Nanobody variants against a DUF3870 domain-containing protein from Desulfovibrionaceae

Target sequence: MSNTSESCILIGGYAQPPKETAANFAYSILSCQLLINKKSHCVVHCHFNTISPLTSEYLNDMIFGYCFDNPIDPLLEKIQSHMYLSITSSVVHALRNAQERFKQIEIPD

Starting nanobody, numbered sequentially along the chain: EVQLVESGGGLVQTGGSLRLSCTASGSVSDIGLKGWYRQVPGTQYELVAGIKRLGLNNYEDSVKGRFTISRDNAKNTLYLQMNSLKPEDTGMYYCAGYFRRDFVASWGQGTQVTVSS

Modelled complex:
């Protein structure tokens, strides 16, 4: 296996936070970026543009190891059952958006 | 560059135990070893176990209570203790990490685990 960053692709997912929340005032779009291993299709690392770094770190822990060849609903249910923030539904939407993009790409060698 | 080397696989009977090790080499300034994946030939990759910074470590449902992940930061080594092994645990086991300072995602060559009935 190559020991370079070329072993992964970067995929984004986006959602608008609920209006009149701190997240919406701070940024118009909630975004996530997922590093996905080209061979396994599994998430190695991710980042969300949340106001608090704690939120992005928590999400990284929960999302690490999700493999895109598998259904996403169990991951989304786990997030919804453990994260009680105004942006939780936006996180779910951003992840579904990323999955839709993953289904549409042709992964380079 | 960061290289990951897995070891500790082998042939074992049902009910047996194995301990996998994964050592990261190269110039690493942070501990980036994250978890273990496996693939049964002809199937999809799946996460077996992952280290969490916040909360309890993550395990695939079929291995909960049988497998234990741990990390020795001083040795830059990730372990997977596999107990009560079953034939369905047979597969190639890979460790994975993300090393922020080097901006490198890395995946080892794998170590074979074969569980016979």

All structures and binding effects described here were computed, and none was measured.

The first variant, K52T+L54I+N58K in CDR2, gave a large predicted gain. Binder N58 had only grazed target K78, whereas K58 lay against target F64 and hydrogen-bonded to the backbone of D61, M62 and F64. T52 kept the contact with target D61 while removing a positive charge near target K78. I54 still touched target Y58 and the D61 backbone, but no longer L54 or E57. Better hydrogen bonding and less repulsion may both have helped, though no change was tested alone. This variant became the parent sequence.

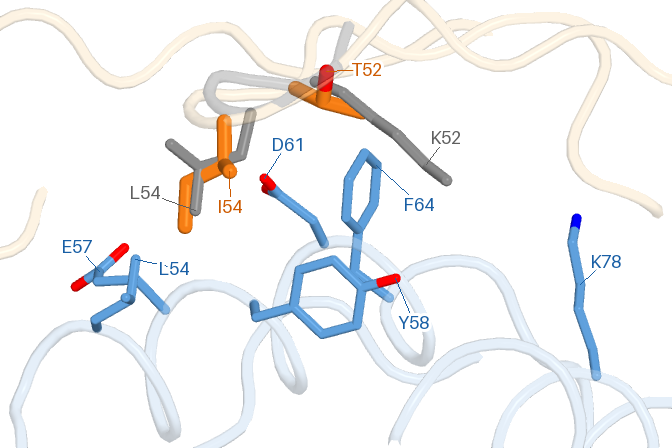
L54I and K52T near target L54, E57, Y58, D61, F64 and K78, with old side chains gray, new ones orange and target residues blue. The close-ups each come from a single predicted structure, whose polar contacts are dashed; the description keeps to bonds found in a majority of the models.

With S106R in CDR3, predicted binding was weaker. The serine had no stable partner, while the arginine reached target S2 and hydrogen-bonded to its backbone. A contact so near the chain end, which is often mobile, may have been worth little, but that does not explain the loss.

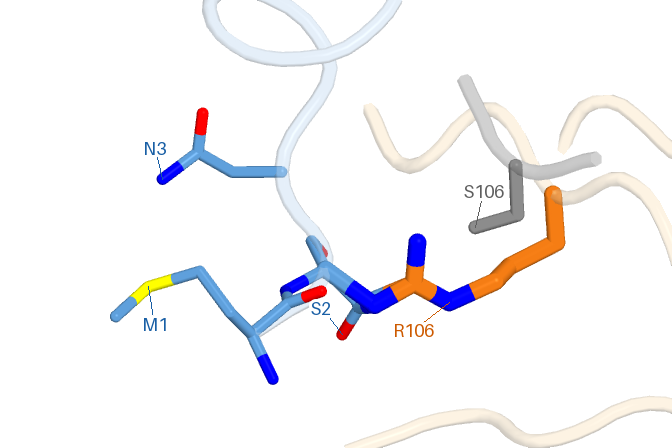
S106R beside target M1, S2 and N3.

R53D in CDR2 was predicted to be strongly deleterious, and the variant could not be placed reliably on the target. Binder R53 had formed a backbone hydrogen bond with target D61 and, in the starting design, a salt bridge with E57. An aspartate facing these acidic helix residues was probably repelled.

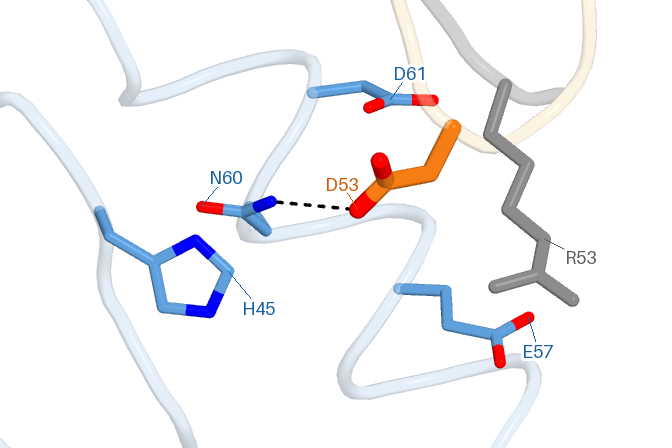
R53D with target H45, E57, N60 and D61.

F103Y in CDR3 brought a predicted loss. Phenylalanine and tyrosine made the same backbone hydrogen bond with target T4, so the contacts left the cost of the added hydroxyl unexplained.

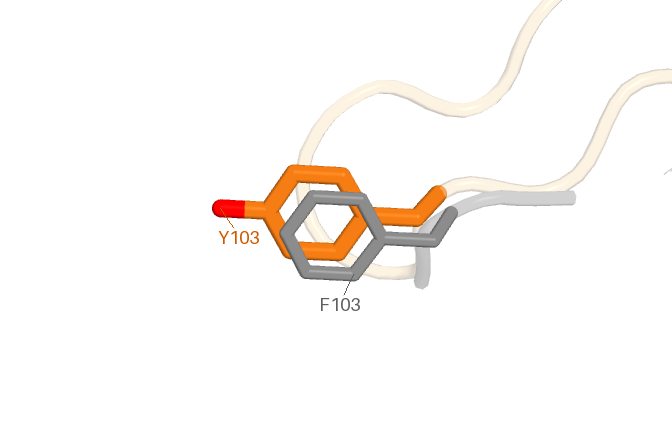
F103Y, with no target residue near enough to be drawn.

For L33N+T52R+R53S, predicted binding was much weaker, and no dependable binding mode emerged. Binder L33 in CDR1 had lacked a steady contact, while T52 and R53 had both engaged target D61. The variant restored a positive charge at 52, where lysine had sat near target K78, and removed one from 53, beside the acidic helix. Either could have hurt, as could the asparagine.

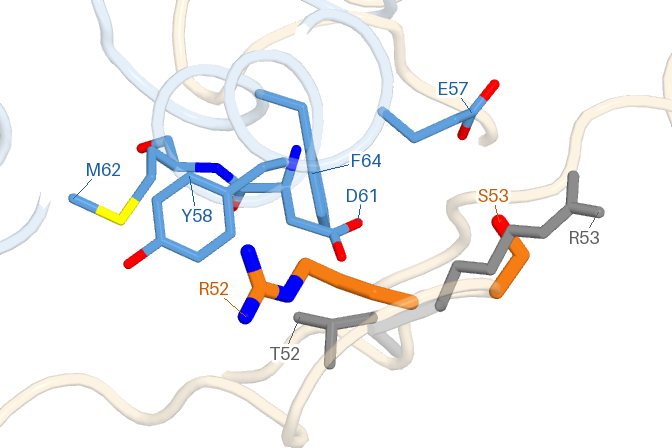
R53S and T52R, overlaid on the parent's pose, with target E57, Y58, D61, M62 and F64.

G55L in CDR2 was predicted to be strongly beneficial. Where glycine had made no lasting contact, leucine nestled against target Y58, D61 and M62 and formed a backbone hydrogen bond with D61. It probably buried aromatic and methionine surface that had been left uncovered. Binder T52 also gained contact with target F64, and framework Y37 hydrogen-bonded to the backbone of target V43. G55L joined the parent sequence.

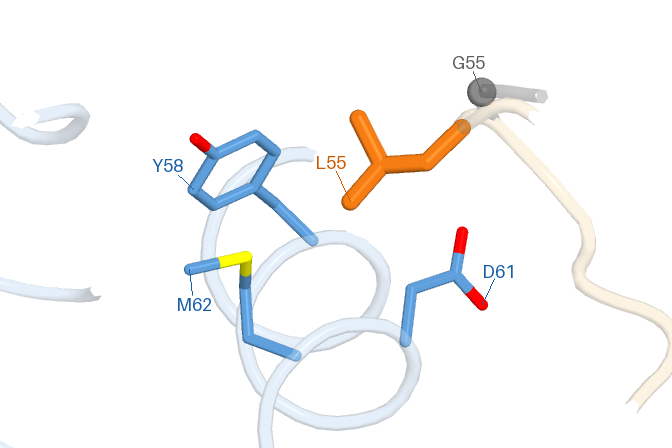
G55L against target Y58, D61 and M62.

S106D weakened predicted binding. The serine had brushed target S7, and the aspartate made only glancing contacts with S2, S7 and N37, while neighbouring binder W107 lost its contact with target V44. Since arginine had also fared worse, the position seemed to prefer a small, neutral residue to either charge.

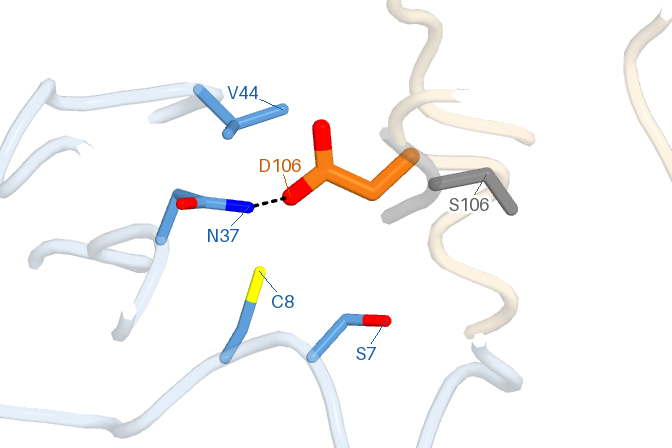
S106D near target S7, C8, N37 and V44.

A large predicted loss followed I54K in CDR2. The lysine formed a salt bridge with target E57 but gave up the isoleucine's packing against Y58. Hydrogen bonds from binder K34, Y37 and L55 to the target disappeared as well. An exposed ion pair was apparently a poor exchange for nonpolar contact with the tyrosine ring.

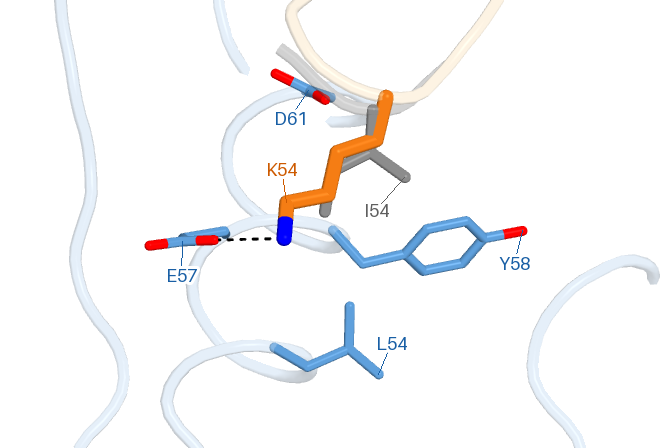
I54K with target L54, E57, Y58 and D61.

Predicted binding was also much weaker with G97L in CDR3, which left the complex without a well-defined arrangement. The glycine had lightly touched target V44. A leucine may have crowded that strand or disturbed the base of the binder's own loop.

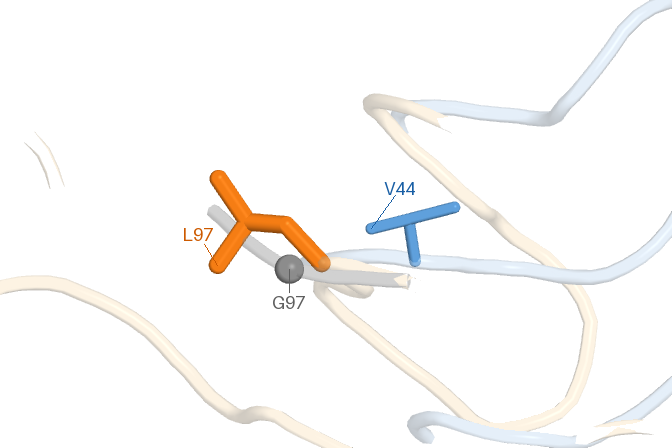
G97L, overlaid on the parent's pose, near target V44.

L33R in CDR1 made predicted binding stronger. Unlike the leucine, which had no steady partner, the arginine formed salt bridges with target E57 and D61, hydrogen-bonded to the E57 backbone and lay against N60 and F64. Binder K34 lost its contacts with target H45 and F64, and Y37 its hydrogen bond to V43, while binder Y45 gained a backbone hydrogen bond with target N70. In contrast to I54K, this change brought charge to the acidic helix without sacrificing the old side chain's packing, which may explain the gain. It was carried into the parent sequence.

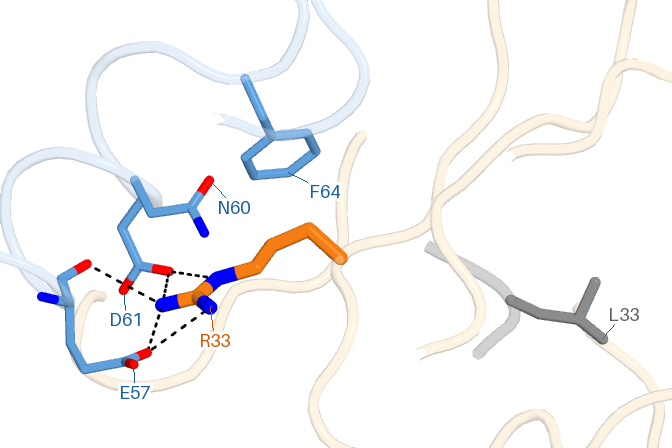
L33R with target E57, N60, D61 and F64, the previous binder overlaid on the new pose.

The combination R53K+I54V+S106E was predicted to be deleterious. Binder K53 preserved the salt bridge with target E57, and V54 touched E57 and Y58 as the isoleucine did in this parent. E106 only skimmed target S7, while binder Y98 lost contact with target L35, and W107 with C42 and V44. This resembled the effect of S106D, although the glutamate could not be singled out.

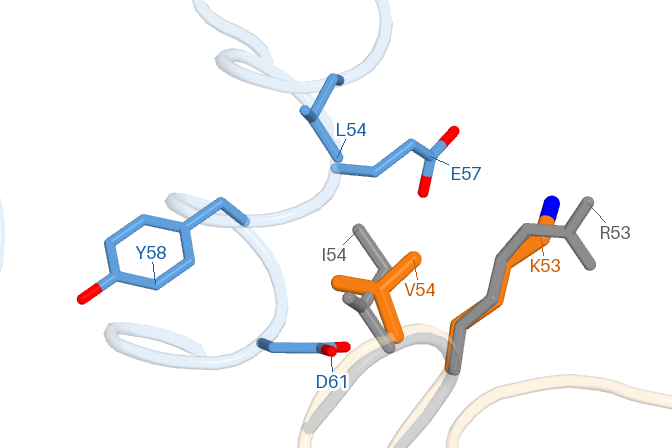
I54V and R53K beside target L54, E57, Y58 and D61.

I51Y+Y98L+A105Q, spanning CDR2 and CDR3, produced a predicted loss. Binder position 51 remained marginal to target F64, and Q105 touched V44 as the alanine had. L98, however, scarcely reached target H45, whereas the tyrosine had rested on both H45 and L35. Binder W107 again lost target C42 and V44. Poorer coverage of the target's strands was a plausible cause, but the changes were not separated.

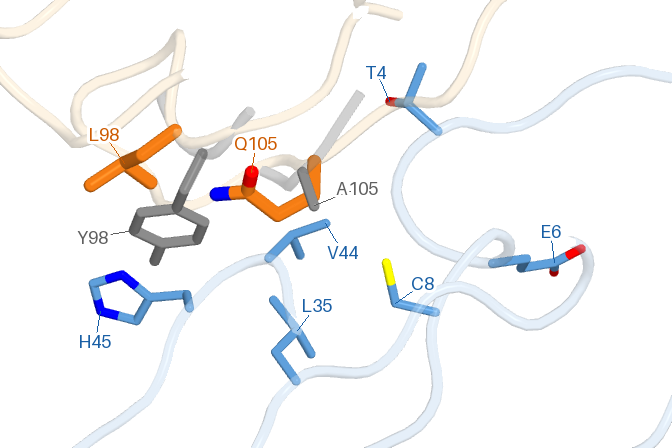
A105Q and Y98L with target T4, E6, C8, L35, V44 and H45.

With R33G+K58Y+A105G, predicted binding was far weaker and the binder's placement became uncertain. The variant removed the salt bridges of R33, the lysine at 58 that bonded to the target backbone, and the methyl group of A105 that touched target V44. The share of each was unknown.

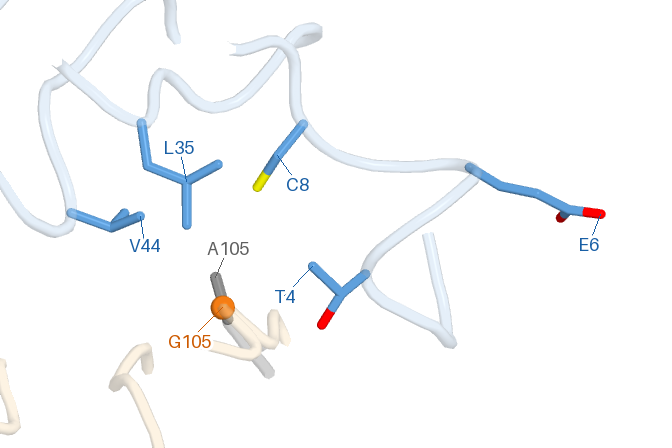
A105G near target T4, E6, C8, L35 and V44.

R33N alone caused a large predicted loss, with no trustworthy model of the complex. Short and neutral, asparagine could not replace the salt bridges to target E57 and D61. Yet leucine had supported a defined complex without them, so asparagine may also have been unfavorable in itself, perhaps by altering CDR1.

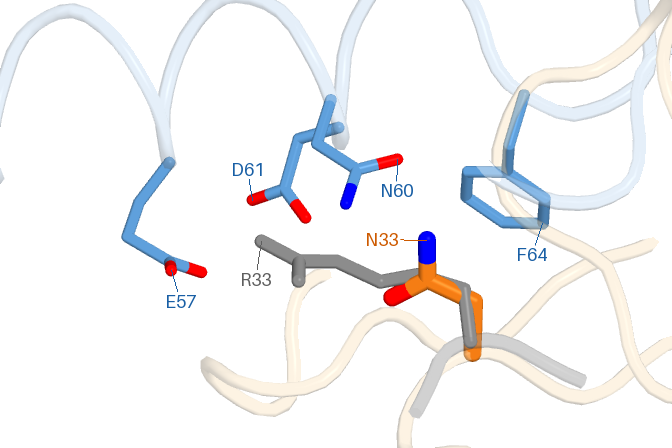
R33N, overlaid on the parent's pose, with target E57, N60, D61 and F64.

G50T in CDR2 was predicted to be highly deleterious, and the binder had no clear position on the target. The glycine had just touched target F64, suggesting that the absence of a side chain left room for the ring.

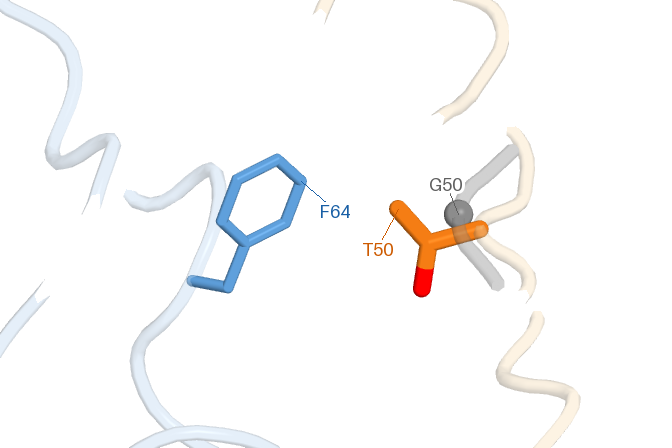
G50T beside target F64.

G50D likewise made predicted binding much weaker and gave no reliable complex. Aspartate would have put both bulk and charge beside target F64. As neutral threonine had also been poorly tolerated, lack of space was the simpler inference.

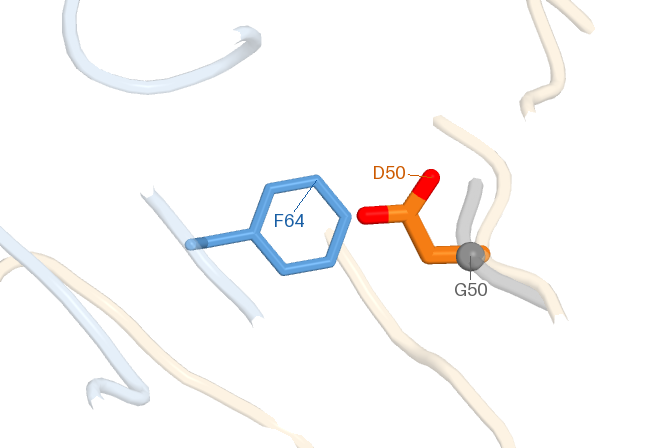
G50D, overlaid on the parent's pose, beside target F64.

Y98F in CDR3 was predicted to be neutral. Phenylalanine covered target L35 and H45 as tyrosine had, suggesting that the ring mattered and the hydroxyl was dispensable. The parent sequence kept Y98.

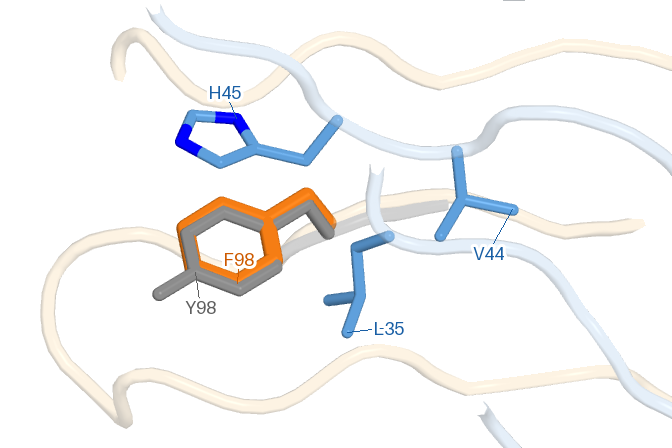
Y98F with target L35, V44 and H45.

The best design overall carried L33R+K52T+L54I+G55L+N58K. Its predicted binding was much stronger than that of the starting nanobody, and its interface was modelled with confidence.

Final sequence: EVQLVESGGGLVQTGGSLRLSCTASGSVSDIGRKGWYRQVPGTQYELVAGITRILLNKYEDSVKGRFTISRDNAKNTLYLQMNSLKPEDTGMYYCAGYFRRDFVASWGQGTQVTVSS

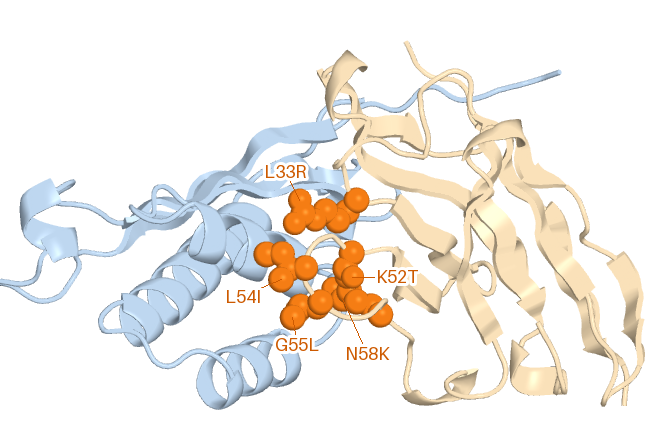
The final complex, with the target pale blue, the binder pale orange and side chains that differ from the start shown as orange spheres.

The predictions favored a binder that met the target's helix with both charge and nonpolar surface. Arginines at binder 33 and 53 complemented the acidic patch of target E57 and D61, while aliphatic residues at 54 and 55 covered Y58 and M62. T52 and K58, favored as part of a combined change, lay against target F64, with the lysine bonding to the nearby backbone. On the target's strands, an aromatic ring at binder 98 suited L35 and H45, and A105 and W107 covered V44. Framework Y37, Y45 and L47, never varied, held the loops around target S40 and G65.

The predictions disfavored replacing the glycines at binder 50 and 97, and placing asparagine at 33, an acid at 53, lysine at 54, tyrosine at 103 or either charge at 106. New salt bridges and hydrogen bonds were not enough in themselves, and the favored additions were those that also preserved the nonpolar packing on the helix.